# Antibody Fv variants against the copper chaperone CopZ

The starting design was an antibody Fv modelled across the helices and a neighbouring strand of CopZ, a bacterial copper chaperone. All structures and binding effects described here were predicted by computation, and none was measured experimentally.

CopZ sequence: MTKKIYIKGMTCDHCVRRVENSLKAIEGVSSVKVDLQGKVATVELSKDVKDDEFVRAIDDAGYEVTKIE

Starting Fv: VH: QVQLVESGGGVVRPGRSLRLSCAASGFTFSDYKMNWVRQAPGKGLEWVAYISQDGSIKYYRDSVKGRFTISRDDSKNTLYLQMNSLRTEDTAVYYCAREGLGDPFLGTPNQGLDVWGLGTTVTVSS VL: DIVMTQSPLSLSVTPGEPASISCRSSQSLLSALGNNRLDWYLQKPGHSPQLLIYLASKRFSGVPDRFSGSGSGTEYTLKISRVEAEDVGVYYCMQRVSLIKTFGQGTKLEIK

Here is the predicted structure of the unmutated complex.
Amino acid sequence: MTKKIYIKGMTCDHCVRRVENSLKAIEGVSSVKVDLQGKVATVELSKDVKDDEFVRAIDDAGYEVTKIE
Amino acid sequence: QVQLVESGGGVVRPGRSLRLSCAASGFTFSDYKMNWVRQAPGKGLEWVAYISQDGSIKYYRDSVKGRFTISRDDSKNTLYLQMNSLRTEDTAVYYCAREGLGDPFLGTPNQGLDVWGLGTTVTVSS
Amino acid sequence: DIVMTQSPLSLSVTPGEPASISCRSSQSLLSALGNNRLDWYLQKPGHSPQLLIYLASKRFSGVPDRFSGSGSGTEYTLKISRVEAEDVGVYYCMQRVSLIKTFGQGTKLEIK
């Protein structure tokens, strides 16, 4: 199962690593791929994960979720 | 001058509705996450609701969920709280509060509630 | 909900002396990226609350350096190195590690 997390405020290459690390810490996230130019993180899920977990993780990294699909 | 000014409070009977407004000035309102916080007479602070910058993400404390709706109109620089099915326990001063911006370069999260309004009083009594 | 417990609930301080206020949480406030998501607020008599300290230890703009915050995980402390008359009011800690924010019950600081 795959979700796309759209992110505002992610403007630099080291931002990518912070977002990856925060999302990888969520139980049930098996992989993370961040597209800096597209302002989107794609996560692969091994179980159902509530959208609130992604919102919390992105907020902790210093950025904002605008959409999850 | 960065400022938040609440209005719309009043005295109402239980079961009625009120709509609170918070007028923002002195900053780019659309850049900020916003919150409502309340304080019952003689009591401590209690967080009520949150809304994201674009309004797409909202959270509520359990005791108001389903009764209160937070919203924003960025063209008017105004935050709202629609309060339905009011109860005596909702009696409080209601503050709007802005979340301060973090540093995206350093990857620090948003600051706490860095700007507060003066509050508007809601009294729910029979 | 994460429960925030402050102690003491009230303290009376001689001007010029230090003060210390504790905040304990029912769950860790330390995030995966190492942020301690705890803020401190002061509400002076008759006024709206104001931010003092964010992320446990960072002083908000304009806050005097006699205010400092420390702690991690479940235990946090606000210290005032020398209390002044203008520091009178109620101090609140607030967690925001959860999307549902919660405040401590408040600590009233008075001058004796």
């Amino acid at each position: 199962m795959t979700k796309k997390i759209y992110i505002k405020g992610m403007t630099c290459d080291h931002c990518v690593r912070r977002v990856e690390n925060s999302l990888k810490a969520i139980e049930g996230v098996s992989s993370v791929k961040v597209d800096l130019q597209g302002k989107v993180a794609t996560v692969e899920l091994s179980k159902d994960v509530k959208d609130d977990e992604f919102v919390r993780a992105i907020d902790d990294a210093g950025y904002e979720v605008t959409k999850i699909e | 001058q960065v400022q938040l000014v609440e209005s719309g409070g009043g005295v109402v009977r239980p079961g009625r509705s009120l709509r609170l407004s918070c007028a923002a000035s002195g900053f780019t309102f659309s850049d900020y996450k916003m919150n409502w916080v309340r304080q019952a007479p003689g009591k401590g602070l209690e967080w009520v609701a949150y809304i994201s910058q674009d309004g797409s993400i909202k959270y509520y404390r359990d005791s108001v969920k389903g009764r209160f709706t937070i919203s924003r109109d960025d063209s008017k620089n105004t935050l709202y709280l629609q309060m339905n099915s009011l109860r005596t326990e909702d009696t409080a001063v209601y503050y709007c509060a802005r979340e301060g911006l973090g540093d995206p370069f350093l990857g620090t999260p948003n600051q706490g509630l860095d700007v507060w309004g003066l509050g508007t009083t809601v009294t729910v009594s029979s | 909900d994460i429960v925030m417990t402050q102690s003491p609930l009230s303290l009376s301080v001689t001007p010029g002396e230090p003060a210390s206020i504790s905040c304990r949480s029912s769950q860790s406030l330390l995030s995966a990226l190492g942020n301690n998501r705890l803020d401190w607020y002061l509400q002076k008599p008759g006024h709206s609350p104001q931010l003092l300290i964010y992320l446990a230890s960072k002083r908000f703009s304009g806050v005097p350096d006699r205010f400092s915050g420390s702690g991690s995980g479940t235990e946090y402390t606000l210290k005032i190195s020398r209390v002044e008359a203008e520091d009178v009011g109620v101090y609140y800690c607030m967690q925001r590690v959860s999307l549902i924010k919660t405040f401590g019950q408040g600590t009233k600081l008075e001058i004796k």

Residues are numbered sequentially along each chain. Antibody residues are marked heavy or light, and unmarked residues belong to CopZ.

The acidic CopZ pair D59 and D60 lay at the centre of the site. Heavy K33 formed a salt bridge with D59, light R37 bridged to both aspartates, and light S31 and light N35 hydrogen-bonded to D60. Light L33 rested against N21, S22, D60 and A61, while light L99 covered D52, V55 and R56. CDR-H2 followed the target strand from E64 to T66, and CDR-H3 reached H14, R18 and Y63. Like charges met where heavy D54 approached E64 and heavy E99 approached D59.

## The acidic patch and its borders

Trial 1, heavy D54Q, was predicted to be tolerated, with no clear gain. Glutamine removed the negative charge beside E64, lay against K8 and E64, and made a backbone hydrogen bond to E64. Across the interface, light N35 lost its hydrogen bonds to D60, which may have offset any benefit. The starting design remained the parent sequence, the best so far and the basis for the next swap.

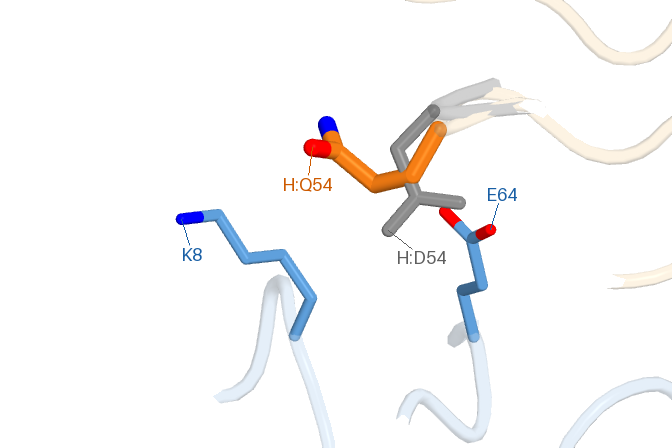
Heavy D54Q beside CopZ K8 and E64, with the old binder laid onto the new pose, the old side chain gray, the new one orange and target residues blue. Only one of the repeated predictions is pictured each time, with dashes for its possible hydrogen bonds; some don't hold up in repeat predictions, and the text doesn't count them.

In trial 2, heavy K33R, predicted affinity fell, and lysine was kept. Arginine preserved the salt bridge from CDR-H1 to D59, but leaned on D59 where lysine had leaned on E64. Positive charge alone was apparently insufficient, and the slimmer lysine may have fitted better between these acidic residues.

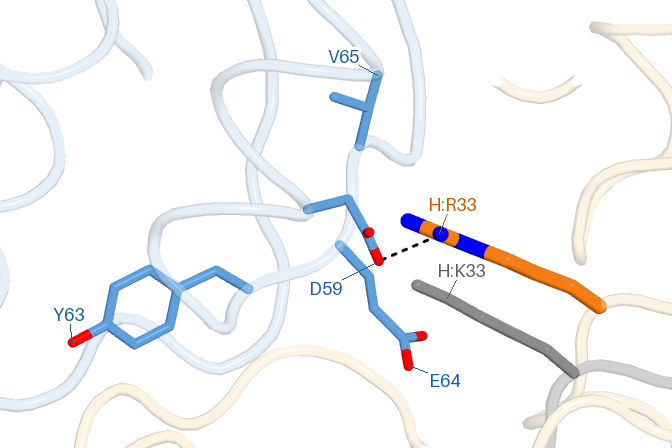
Heavy K33R with CopZ D59, Y63, E64 and V65.

Trial 3 introduced light L33Q, and the modelled interface deteriorated. Glutamine hydrogen-bonded to the backbone of S22 and touched S22, A57 and D60, but gave up leucine's contacts with N21 and A61. Light N35 also lost its bond to the D60 backbone. A polar amide seemed a poor substitute for nonpolar packing against these helices, and the swap was dropped.

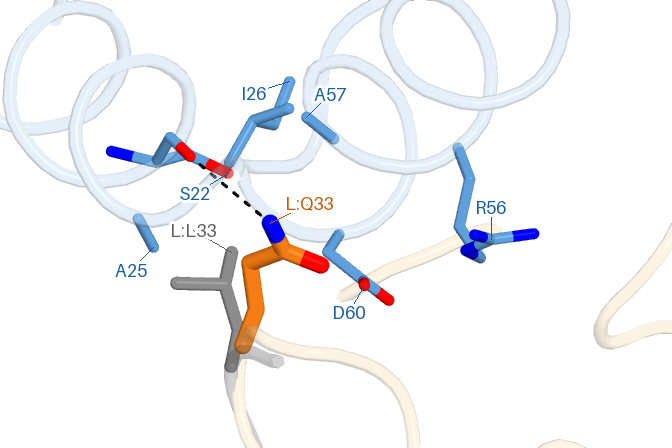
Light L33Q near CopZ S22, A57 and D60, with the old binder laid onto the new pose.

Heavy Y59A, in trial 4, left predicted affinity about level and was not adopted. Tyrosine had rested against D52 and hydrogen-bonded to it, whereas alanine hardly reached it. Heavy Q53 also stopped packing against E64. The tyrosine's contacts therefore seemed to contribute less than their appearance suggested.

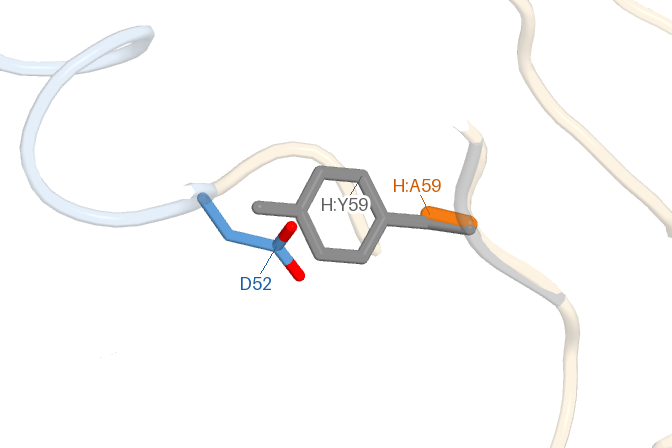
Heavy Y59A beside CopZ D52, with the old binder laid onto the new pose.

Trial 5, heavy D54N, was predicted to be neutral, so the parent sequence stood. Asparagine replaced the like-charge pairing with a backbone hydrogen bond to E64, while light N35 lost its bond to the D60 backbone. Since neither amide helped at this position, repulsion from E64 was probably not a major limitation.

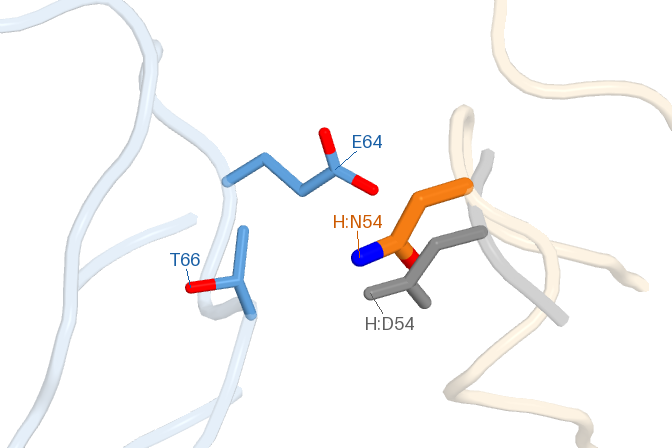
Heavy D54N with CopZ E64 and T66.

With light L33H in trial 6, predicted affinity fell sharply, and leucine stayed. The variant could not be placed reliably on CopZ, so no contacts were available to explain the loss. A rigid, polar ring may have been ill suited to the surface that leucine had covered.

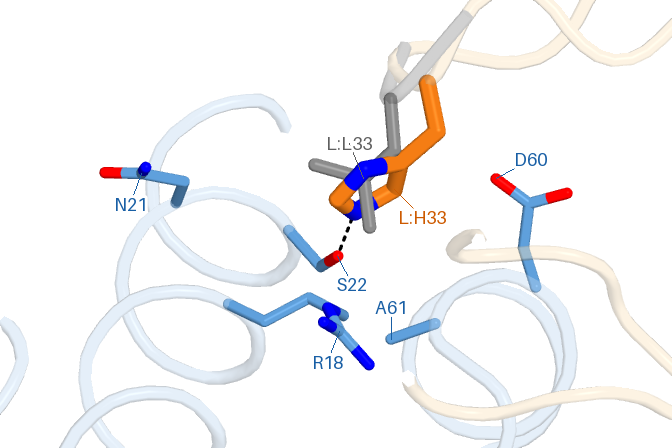
Light L33H with CopZ R18, N21, S22, D60 and A61.

## The strands around K8 and V65

Trial 7, heavy S30G, left the modelled interface about as good as before and was not carried forward. The CDR-H1 serine had only grazed K8, and glycine made no consistent contact, as might be expected of a peripheral position.

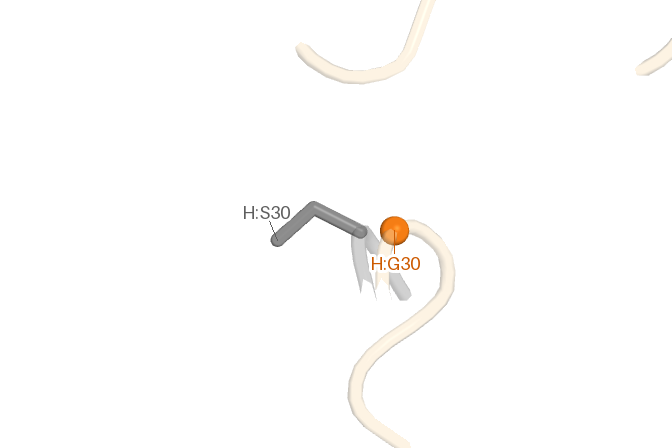
Heavy S30G, with no CopZ residue close enough to be drawn.

In trial 8, heavy I57G was predicted to be tolerated, without displacing the parent sequence. Removing the CDR-H2 side chain cost its packing against V65, while heavy F105 gained contact with C12. Either the isoleucine contributed little or the new contact compensated.

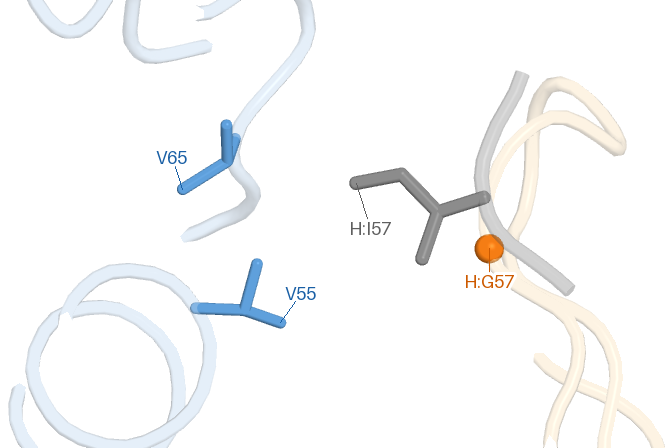
Heavy I57G near CopZ V55 and V65.

## The helical face around R56 and D60

Trial 9 placed light V97Y in CDR-L3, and the modelled interface improved. Valine had scarcely reached R56, whereas tyrosine lay against it and added a backbone hydrogen bond. An aromatic ring offers a broad surface for an arginine side chain, which plausibly explained the gain. This variant became the parent sequence.

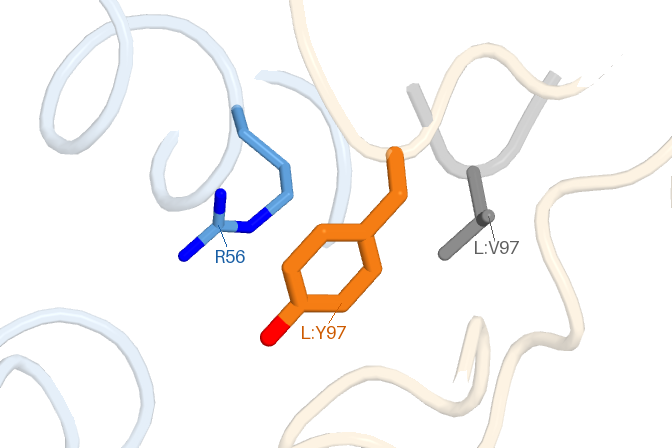
Light V97Y beside CopZ R56.

Light S31H, in trial 10, was predicted to be severely damaging and was discarded. Serine had hydrogen-bonded to D60, but the histidine variant yielded no dependable binding geometry. Crowding beside D60 was a possible cause, though there were no contacts to confirm it.

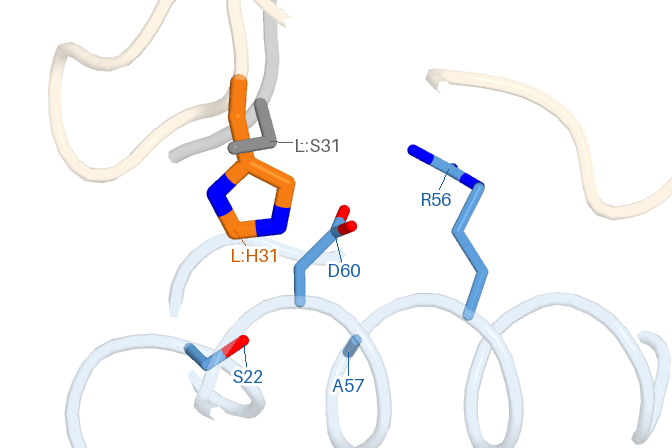
Light S31H with CopZ S22, R56, A57 and D60.

Trial 11 tested light A32D, and predicted affinity fell, so alanine stayed. Both residues only brushed A25 and D60, leaving the direct contacts uninformative. Added negative charge near D60 may have been unfavorable. Farther away, heavy Y59 lost its packing against D52, and heavy G107 lost its backbone bond to R18.

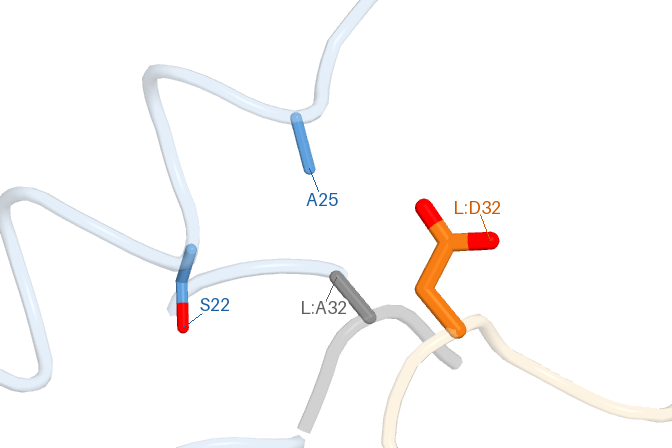
Light A32D near CopZ S22 and A25.

In trial 12, light N35R made little difference to predicted affinity and was not retained. Arginine still lay against D60 but hydrogen-bonded to its backbone, where asparagine had bonded to the side chain. Heavy G107 lost its bond to R18. No salt bridge appeared, which may explain why the extra positive charge brought no benefit.

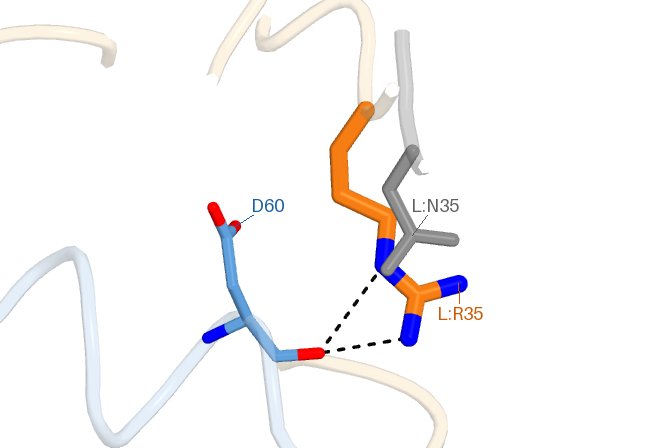
Light N35R beside CopZ D60.

With light S31R in trial 13, the modelled interface deteriorated, and the parent sequence was kept. Arginine contacted R56 and D60, but forfeited serine's hydrogen bond and brought a positive charge close to R56. Light Y97 no longer packed against R56, nor light L33 against D60. Together with the histidine result, this suggested little room for a large side chain.

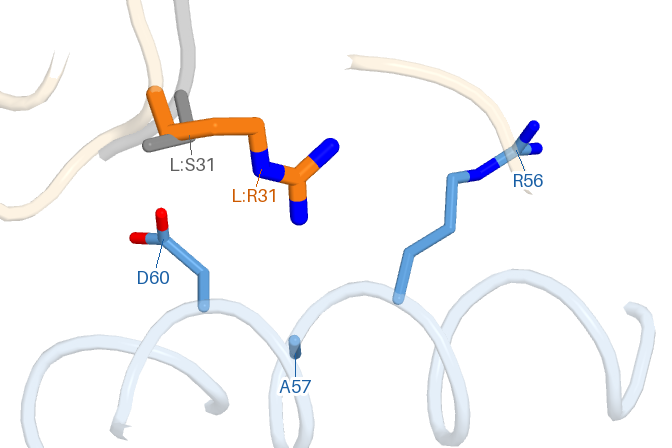
Light S31R with CopZ R56, A57 and D60.

Trial 14, light L33N, was predicted to be damaging and was set aside. In the parent sequence, leucine touched S22, D60 and A61 and made a backbone hydrogen bond to D60. Asparagine hydrogen-bonded to S22 but packed only against D60. As with glutamine, a new polar bond apparently failed to repay the loss of nonpolar coverage.

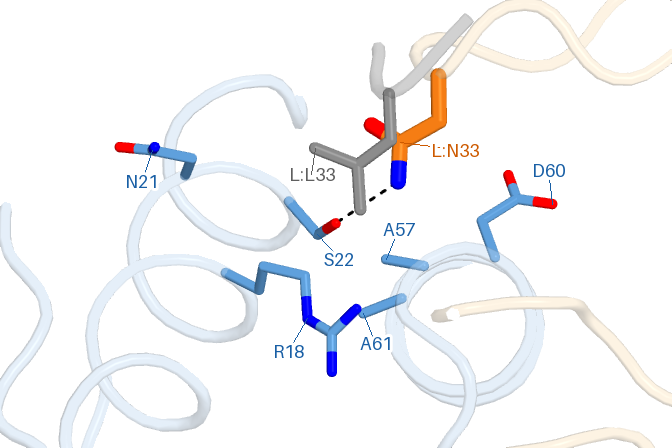
Light L33N near CopZ N21, S22, D60 and A61.

## The CDR-H3 tip

In trial 15, heavy F105P, predicted affinity rose, and the swap joined light V97Y in the parent sequence. Phenylalanine had contacted H14 in the starting design but had no stable partner in the light V97Y model. Proline only skimmed C15 and Y63, so direct contacts did not explain the gain. Its constrained backbone, next to heavy P104, may have steadied the loop.

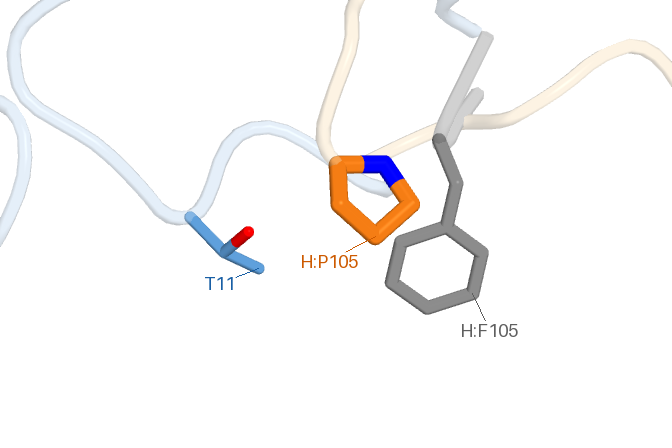
Heavy F105P near CopZ T11.

## Hydrogen bonds at E64 and D60

Heavy Q53S, in trial 16, was predicted to be advantageous and entered the parent sequence. Glutamine had rested against E64 and made a backbone hydrogen bond to it. Serine kept that bond and added side-chain bonds to K8 and E64. Heavy S52 also settled against E64, although heavy I57 lost contact with V55. The short hydroxyl side chain seemed to let CDR-H2 fit the strands more closely.

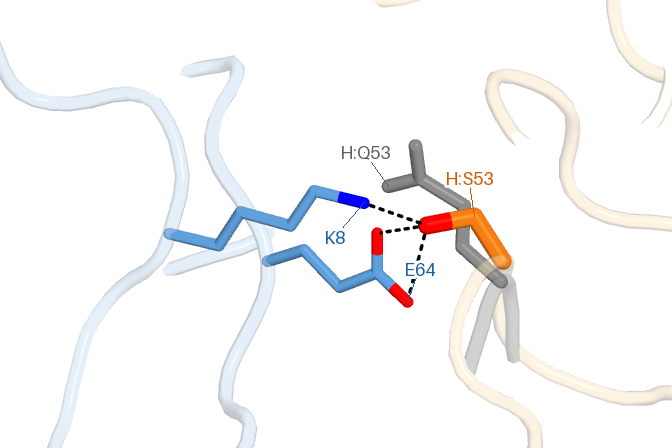
Heavy Q53S with CopZ K8 and E64.

Trial 17 introduced light S31G, and predicted affinity fell, so serine was retained. Glycine lacked the hydroxyl that bonded to D60 and made only faint contact there. Light N35 lost its hydrogen bonds to D60, and light L33 traded packing against D60 for R18. Small size was evidently not enough, and serine's bond may have helped position the surrounding loop.

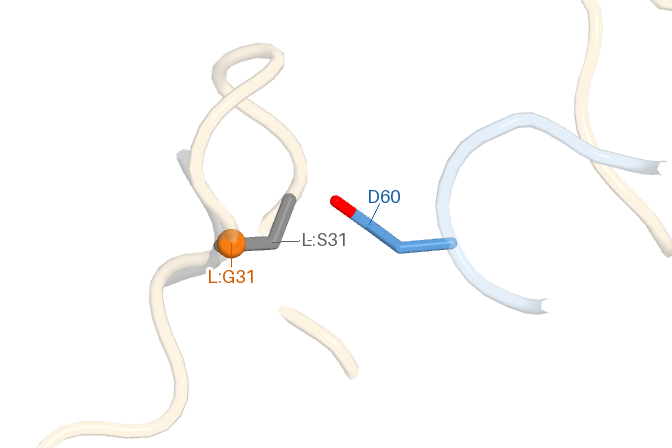
Light S31G beside CopZ D60.

## The whole interface

The highest-ranked design combined light V97Y, heavy F105P and heavy Q53S. Its interface was modelled with confidence and was predicted to be far better than that of the start.

Final Fv: VH: QVQLVESGGGVVRPGRSLRLSCAASGFTFSDYKMNWVRQAPGKGLEWVAYISSDGSIKYYRDSVKGRFTISRDDSKNTLYLQMNSLRTEDTAVYYCAREGLGDPPLGTPNQGLDVWGLGTTVTVSS VL: DIVMTQSPLSLSVTPGEPASISCRSSQSLLSALGNNRLDWYLQKPGHSPQLLIYLASKRFSGVPDRFSGSGSGTEYTLKISRVEAEDVGVYYCMQRYSLIKTFGQGTKLEIK

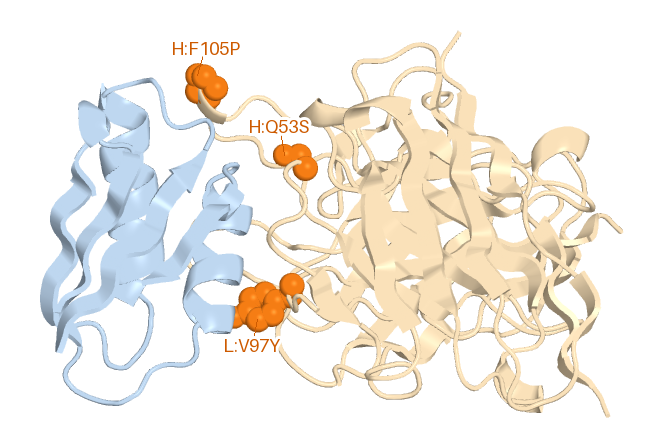
The final complex, with CopZ pale blue, the Fv pale orange and the side chains that differ from the start shown as orange spheres.

Against CopZ, the predictions favored a closely fitted set of partners for D59 and D60: lysine at heavy 33, a small hydrogen-bonding serine at light 31 and a nonpolar leucine at light 33. The salt bridges of light R37 and the packing of light L99 were also present in the final design, although neither position was varied. Around that centre, the models preferred an aromatic tyrosine at light 97 against R56, a short hydroxyl side chain at heavy 53 beside K8 and E64, and proline at heavy 105.

Heavy positions 30, 54, 57 and 59 and light 35 accepted the swaps tried without a predicted gain. The predictions argued against arginine at heavy 33, polar replacements at light 33, aspartate at light 32, and either a bulky side chain or glycine at light 31.